# Designing a minibinder against an LprI family protein

The target is a lysozyme inhibitor LprI family protein from *Psychrosphaera*, or possibly one domain of it.

Target sequence: MLNKKFLLVYLLLFVSEGLLANKIDAEYVDRFGVPEVNVCKTKFDDKVNYSACLDTVHTSKVRELEIWQKNIVFKLQEVAEINGRRDAITLFKSTSKEFEQFKNKNCKWQYLSMLPDASIAANMSKECHIYMTIQRTNELKQLSQFEFF

The site is mostly helical, with aromatic and aliphatic side chains set among charged and polar ones. A 94-residue minibinder meets it through three helices and a loop.

Starting binder: SKRARRFFRLLRELLELILDYVDDDPDVVKKVAPVLTKFLKKSPRLKKYVKDPEKILEIAKKVPKSDDPEEIKELIEELIEIVEKDDEDDDDDD

In silico complex, binder last:
Amino acid sequence: MLNKKFLLVYLLLFVSEGLLANKIDAEYVDRFGVPEVNVCKTKFDDKVNYSACLDTVHTSKVRELEIWQKNIVFKLQEVAEINGRRDAITLFKSTSKEFEQFKNKNCKWQYLSMLPDASIAANMSKECHIYMTIQRTNELKQLSQFEFF
Amino acid sequence: SKRARRFFRLLRELLELILDYVDDDPDVVKKVAPVLTKFLKKSPRLKKYVKDPEKILEIAKKVPKSDDPEEIKELIEELIEIVEKDDEDDDDDD
């Protein structure tokens, strides 16, 4: 009877640990301290909904980045009509492509470093993509206020 | 002209991205609009290609002053309509 009672408690602990394995550790923090990621953490305590929230944040930040990229292209087109330097537009568009390639590699090595824990690795990679997208956006916001004339 | 069509295309594409983003975060739209407006005020190409540049500037200045996302969308849609109309008229007159 005592041995069966300990076995039942042991089995319940294993079931409880399996259910908690889908939850985000309460001490887990985004390494980059991104406010929009922290909102995801406060809304959701399970790994699946947290990951989906990160996807939503990343998509929104990519769309904001596209606005600031187009803003700079629009300005560079005006400059090119004055000085003939259309190669500045080509180089800027190239830096946007190179940024995406760098972001992919920079977030991938962080993903790989966390395997075989694929759920933690995936979330850390998504947090990296969000952070880098925001940082590039902030850089382009600064540049977009520059008068190229 | 080819240069005018490029100006109108790039401006329209930018305004459409901004329009599509209003529901995501209207505060971002209210930050990008003043940057664009300041640039357009000094743009020789705006004065050269647009029939009524002051109308575009008047509408654009209202965007950051609005707290209603639906009003912001209507203002941006009005800008897009002006840009499309002037683009069409430029092609027909050439």
């Amino acid at each position: 009877m005592l041995n069966k009672k300990f076995l039942l408690v042991y089995l319940l602990l294993f079931v409880s640990e399996g259910l908690l394995a889908n939850k985000i550790d309460a001490e887990y923090v985004d390494r980059f301290g991104v406010p929009e990621v922290n909102v995801c953490k406060t809304k959701f305590d399970d790994k699946v909904n947290y990951s989906a929230c990160l996807d939503t944040v990343h998509t929104s930040k990519v769309r904001e980045l596209e606005i600031w990229q187009k803003n700079i292209v629009f300005k560079l087109q005006e400059v090119a009509e004055i000085n003939g330097r259309r190669d500045a537009i080509t180089l800027f568009k190239s830096t946007s492509k190179e940024f995406e390639q760098f972001k992919n590699k920079n977030c991938k090595w962080q993903y790989l470093s966390m395997l075989p824990d694929a759920s933690i690795a995936a979330n850390m990679s998504k947090e990296c993509h969000i952070y880098m997208t925001i940082q590039r956006t902030n850089e382009l916001k600064q540049l977009s206020q520059f008068e190229f004339f | 002209s080819k240069r005018a069509r490029r100006f109108f295309r790039l401006l329209r594409e930018l305004l459409e991205l901004i329009l599509d983003y209003v529901d995501d975060d209207p505060d971002v739209v209210k930050k990008v609009a003043p940057v664009l407006t300041k640039f357009l005020k000094k743009s020789p190409r705006l004065k050269k290609y647009v029939k009524d540049p002051e109308k575009i500037l008047e509408i654009a200045k209202k965007v950051p002053k609005s707290d209603d996302p639906e009003e912001i969308k209507e203002l941006i849609e009005e800008l897009i309509e002006i840009v499309e109309k002037d683009d069409e008229d430029d092609d027909d007159d050439d």

All structures and outcomes here come from computation, and none has been measured. Each round mutates the incumbent, the best design so far. Residues discussed with numbers below 50 belong to the binder, and those from 60 upward to the target.

## Round 1

Q: What does p.Arg6Gln + p.Ser43Ile do, in helix 1 and the loop?

A: It is predicted to impair binding severely. Arg6 originally rests against target Gln77, and Ser43 hydrogen-bonds to Glu78. Isoleucine's side chain cannot make that bond, but the mutant cannot be placed reliably, so the cause stays open.

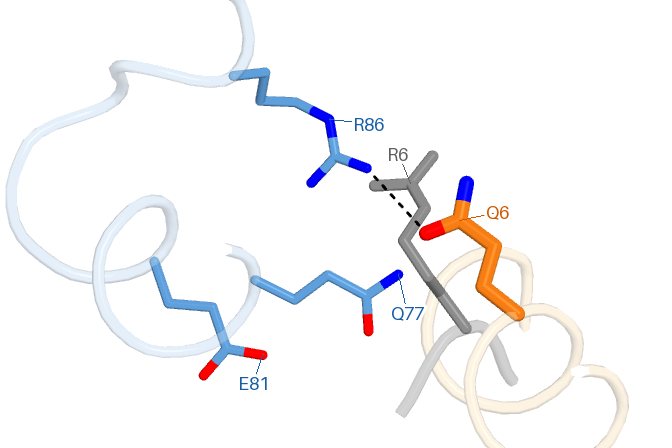
p.Arg6Gln, with the old side chain gray, the new one orange, and target Gln77, Glu81 and Arg86 blue. The close-ups each come from a single predicted structure, whose polar contacts are dashed; a bond that most other predictions lack is treated as absent in the text.

## Round 2

Q: How does p.Leu14Tyr fare in helix 1?

A: A large impairment of binding is predicted. Tyrosine keeps leucine's contacts with target Lys70 and Asn71, reaches Ile67 and hydrogen-bonds to Asn71. However, binder Arg3, Leu36 and Phe39 lose packing, suggesting that the bulky ring disturbs the wider fit.

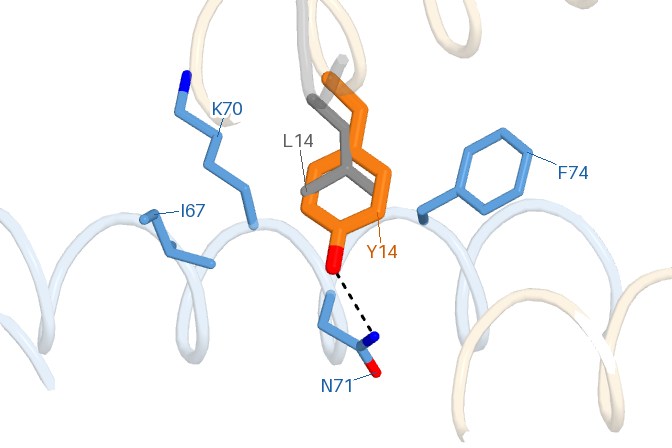
p.Leu14Tyr beside target Ile67, Lys70, Asn71 and Phe74.

## Round 3

Q: What follows from p.Val35Ser in helix 2?

A: It is predicted to impair binding. Serine trades valine's packing against target Trp68 and Ser144 for a hydrogen bond to Lys75, and binder Phe39 loses Phe149. The bond probably cannot repay the lost packing.

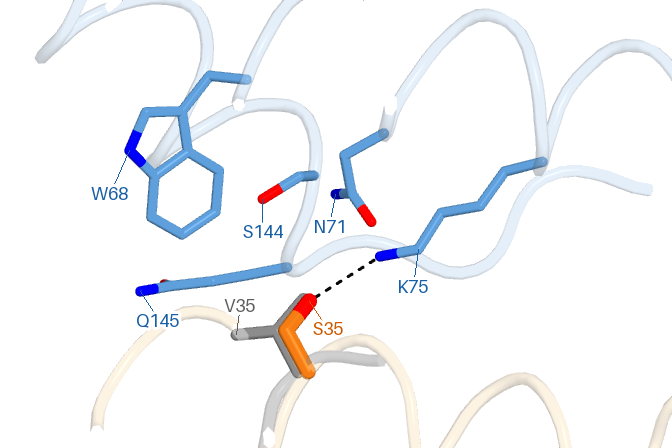
p.Val35Ser near target Trp68, Lys75 and Ser144.

## Round 4

Q: What about p.Leu11Phe + p.Ser43Ala, in helix 1 and the loop?

A: Together they are predicted to impair binding greatly. Leu11's contact with target Phe74 and Ser43's hydrogen bond to Glu78 vanish, and neither replacement finds a stable partner. The binder shifts, taking Leu14 off Lys70 and Asn71. Either mutation could be responsible.

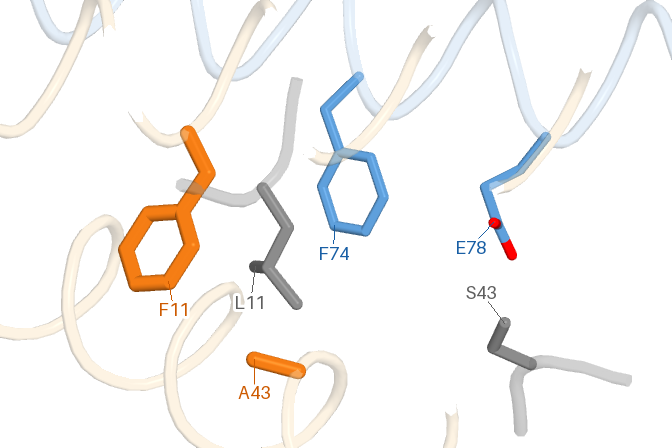
p.Leu11Phe + p.Ser43Ala with target Phe74 and Glu78.

## Round 5

Q: How does helix 2 respond to p.Lys31Asn + p.Lys38Glu?

A: Predicted binding is heavily impaired. Position 31 only grazes the target before and after, but Glu38 forfeits lysine's salt bridge to target Glu147 and may be repelled. Binder Tyr21 and Asp25 gain hydrogen bonds, while Glu13 and Leu14 leave Lys70.

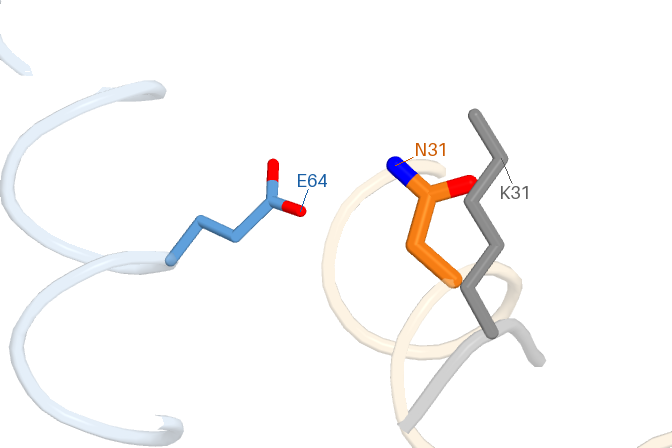
p.Lys31Asn near target Glu64, with the old binder laid onto the new pose.

## Round 6

Q: Does p.Asp24Glu in helix 1 make a difference?

A: Binding is predicted to stay about the same, so Asp24 remains. Both acids form a salt bridge with target Arg63. The longer glutamate also packs against and hydrogen-bonds to Ser60, without evident benefit.

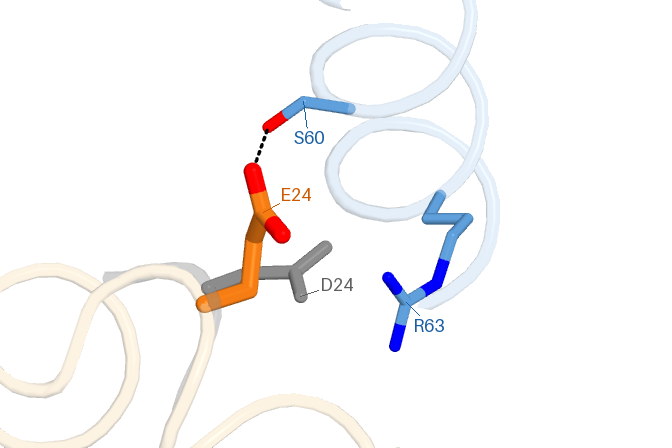
p.Asp24Glu with target Ser60 and Arg63.

## Round 7

Q: What happens with the helix 1 isomer swap p.Leu14Ile?

A: The swap is predicted to impair binding. Isoleucine keeps target Lys70 but exchanges Asn71 for Phe74, and binder Phe39 loses Phe149. Both isomers are hydrophobic, so shape appears to matter here.

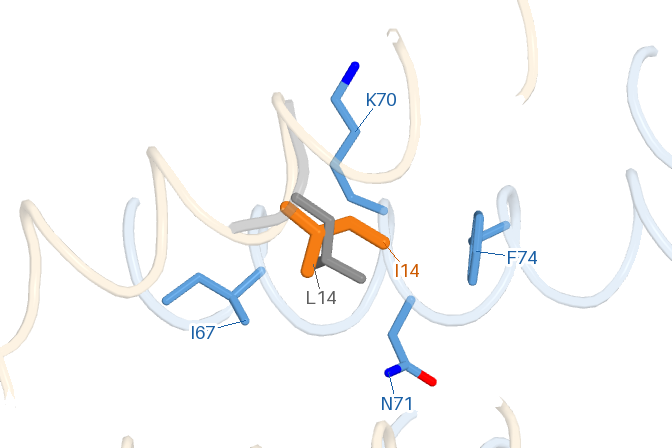
p.Leu14Ile among target Ile67, Lys70, Asn71 and Phe74.

## Round 8

Q: What is the effect of p.Glu13Tyr + p.Arg45His, in helices 1 and 3?

A: The pair is predicted to impair binding sharply. It removes the salt bridges from Glu13 to target Lys70 and from Arg45 to target Glu78, plus arginine's bond to the Gln77 backbone. Tyr13 makes no lasting contact, though His45 still hydrogen-bonds to Glu78. Lost charge pairing is a plausible cause.

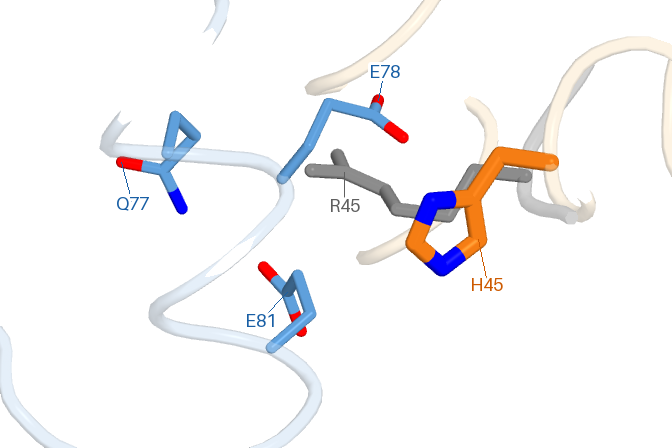
p.Arg45His beside target Gln77, Glu78 and Glu81.

## Round 9

Q: How does p.Lys31Glu + p.Phe39His fare in helix 2?

A: It is predicted to improve binding and becomes the incumbent. Where Lys31 only brushes target Trp68, Glu31 packs against it and forms a salt bridge with Lys141, despite the like charge of nearby Glu64. His39 keeps phenylalanine's contacts with Phe74 and Lys75 but loses Glu78 and Phe149. This round cannot separate the two contributions.

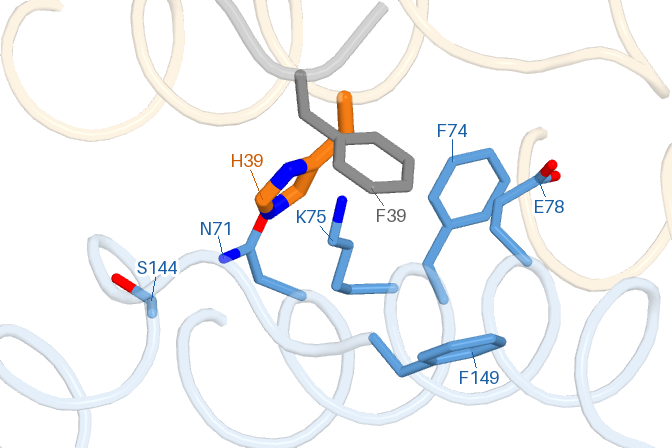
p.Phe39His with target Phe74, Lys75, Glu78 and Phe149.

## Round 10

Q: What does p.Asp24Glu + p.His39Phe do, in helices 1 and 2?

A: Predicted binding is essentially unchanged, and the incumbent stands. Glu24 keeps the bridge to target Arg63, while Phe39 regains Glu78 and Phe149. Since p.Asp24Glu alone is neutral in round 6, either ring seems to serve, pointing indirectly to Glu31 for the previous gain.

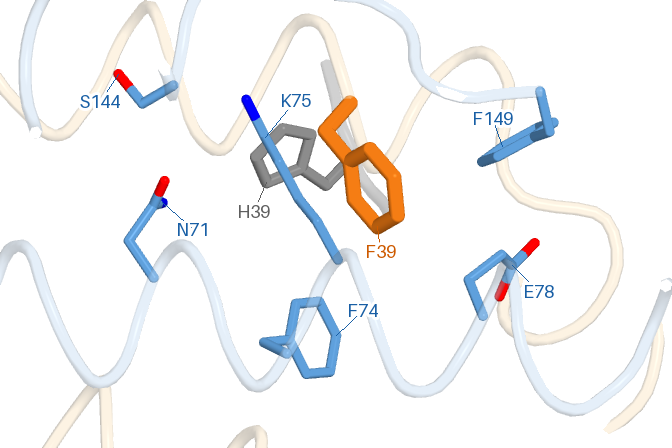
p.His39Phe with target Phe74, Lys75, Glu78 and Phe149.

## Round 11

Q: What comes of p.Leu36Met + p.Leu40Phe in helix 2?

A: Little change in binding is predicted, so both leucines stay. The replacements still lie against target Phe74, and Met36 reaches Asn71 as binder Leu14 leaves it. These positions seem to tolerate other hydrophobic shapes.

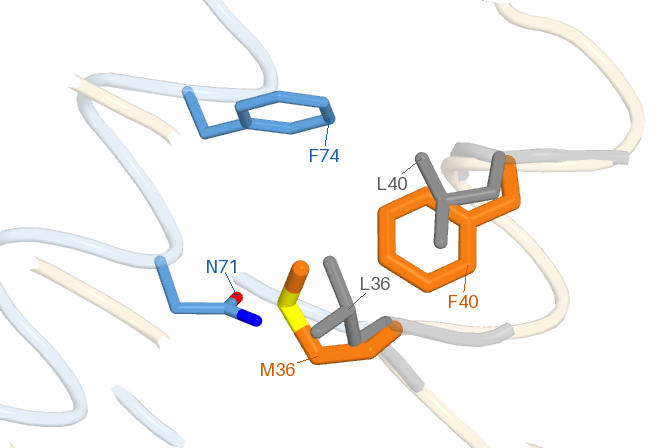
p.Leu36Met + p.Leu40Phe beside target Asn71 and Phe74.

## Round 12

Q: What about p.Leu14Lys + p.Lys42Ala, in helices 1 and 2?

A: This is predicted to impair binding severely. Lys14 hydrogen-bonds to target Asn71 but gives up Lys70, Ala42 loses the bridge to Glu147, and binder Leu36 leaves Phe74. A positive charge near Lys70 may be costly, although neither mutation is tested alone.

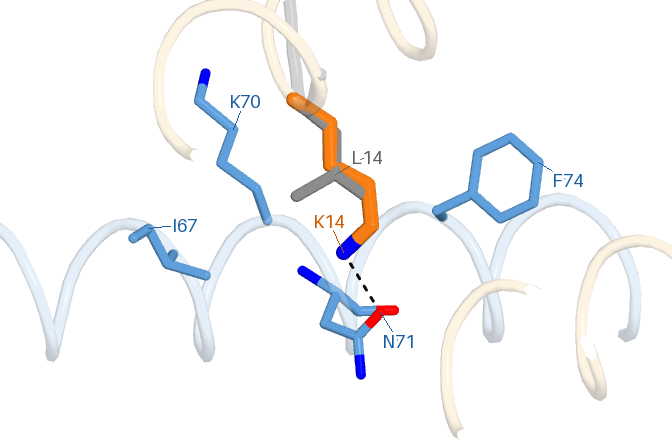
p.Leu14Lys among target Ile67, Lys70, Asn71 and Phe74.

## Round 13

Q: How does helix 1 take p.Leu11Arg?

A: The prediction is a large impairment of binding. Arginine retains target Phe74 and adds a salt bridge to Glu78, but binder Phe7, Leu14 and Val35 each lose packing. A long, charged side chain probably unsettles the hydrophobic cluster around Phe74.

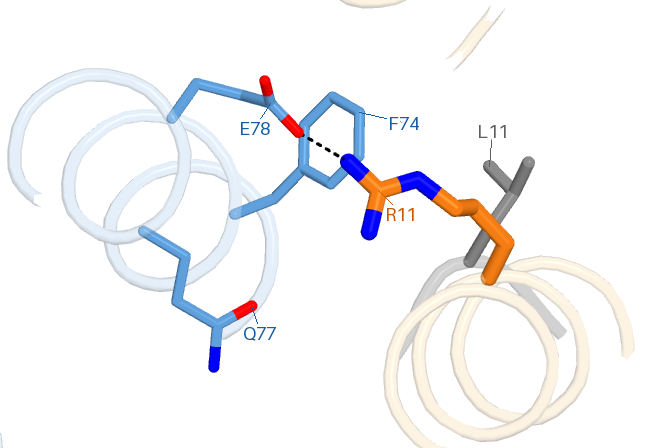
p.Leu11Arg near target Phe74, Gln77 and Glu78.

## Round 14

Q: What follows from p.Asp24Gly + p.Lys38Asn, in helices 1 and 2?

A: They are predicted to impair binding greatly. Gly24 loses target Ser60 and Arg63, although binder Asp20 picks up a bridge to Arg63. Asn38 merely grazes Glu147, lysine's salt-bridge partner. Lost charges and glycine's flexibility could both contribute.

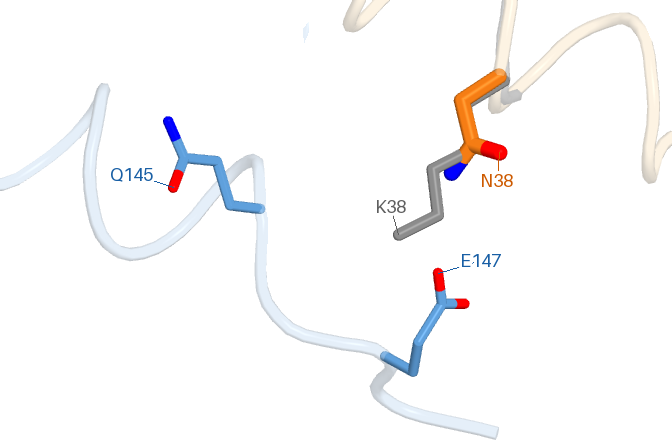
p.Lys38Asn near target Gln145 and Glu147.

## Round 15

Q: Does p.Pro44Glu, at the start of helix 3, matter?

A: Predicted binding holds roughly level, and Pro44 stays. Proline skims target Glu78, whereas Glu44 hydrogen-bonds to it through the backbone, as binder Ser43 loses its packing there. The changes may offset each other.

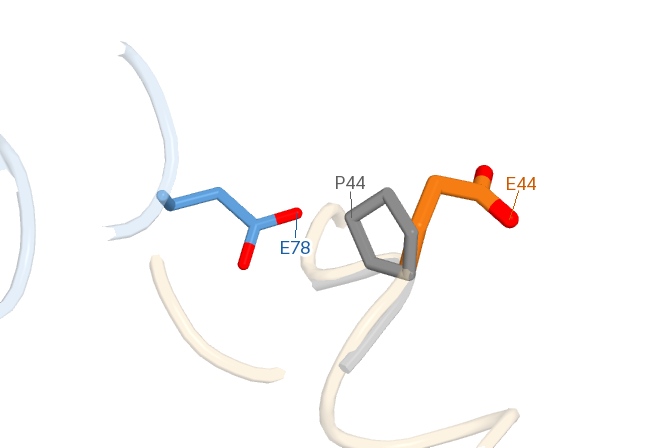
p.Pro44Glu beside target Glu78.

## Round 16

Q: What does p.Val35Asn do in helix 2?

A: It is predicted to improve binding, and joins Glu31 and His39 in the incumbent. Asparagine keeps valine's contact with target Trp68 and hydrogen-bonds to Asn71, Lys75 and Ser144, including the Ser144 backbone. Unlike serine, it seems long enough to pack and bond at once. The gain comes despite lost salt bridges at binder Arg3 and Lys42.

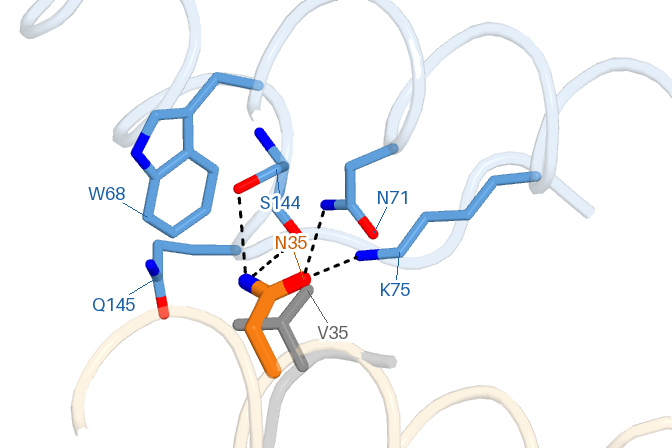
p.Val35Asn among target Trp68, Asn71, Lys75 and Ser144.

## Round 17

Q: What is the effect of p.Arg3Ala, early in helix 1?

A: No appreciable change in binding is predicted, and Arg3 is kept. Arginine lies against target Glu81, which alanine hardly reaches, so that contact appears to contribute little.

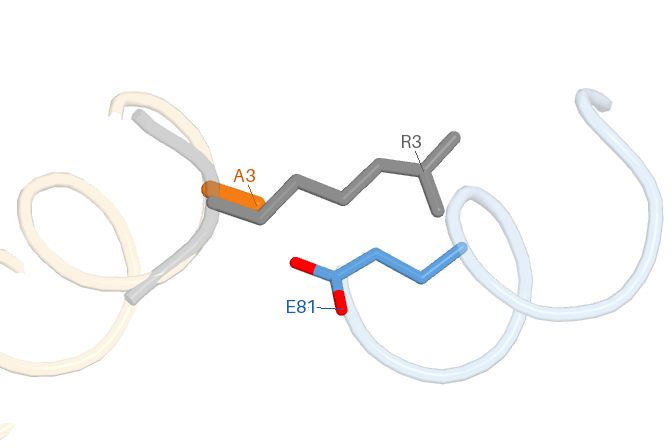
p.Arg3Ala near target Glu81.

## The final design and what the target wants

The best design comes from round 16 and carries p.Lys31Glu + p.Val35Asn + p.Phe39His. Together these are predicted to improve binding greatly over the start, and the interface is modelled with confidence.

Final binder: SKRARRFFRLLRELLELILDYVDDDPDVVKEVAPNLTKHLKKSPRLKKYVKDPEKILEIAKKVPKSDDPEEIKELIEELIEIVEKDDEDDDDDD

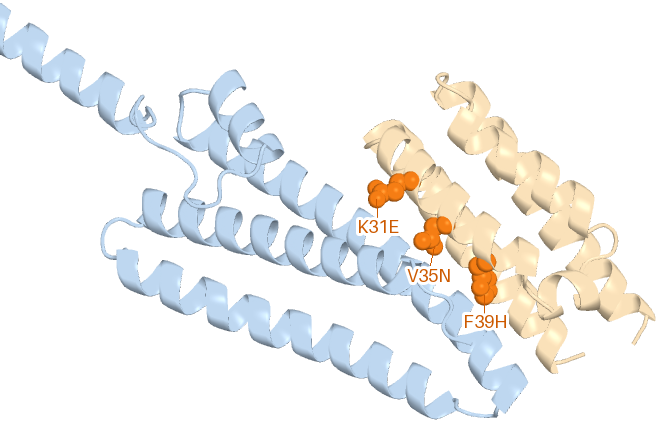
The final complex, with the target pale blue, the binder pale orange, and mutated Glu31, Asn35 and His39 as orange spheres.

The predictions favor a hydrophobic cluster around target Phe74, built from binder Phe7, Leu10, Leu11, Leu14, Leu36 and Leu40, with histidine or phenylalanine at 39. Leucine fares best among the residues tried at 11 and 14, while 36 and 40 look more forgiving. Binder Leu17, Tyr21 and Val32 cover target Ile67, though no round tests them.

Beside target Trp68, the predictions favor side chains that combine packing with polar bonds: asparagine at 35 and, less directly, glutamate at 31. They also support keeping acids at 13 and 24, Lys38, Ser43 and Arg45, each facing a charged target residue, although that evidence comes from paired mutations.

They disfavor bulk or positive charge at 11 and 14, and serine at 35. A new hydrogen bond or salt bridge is not enough by itself: in rounds 2, 3 and 13, one arrives as packing is lost, and predicted binding falls.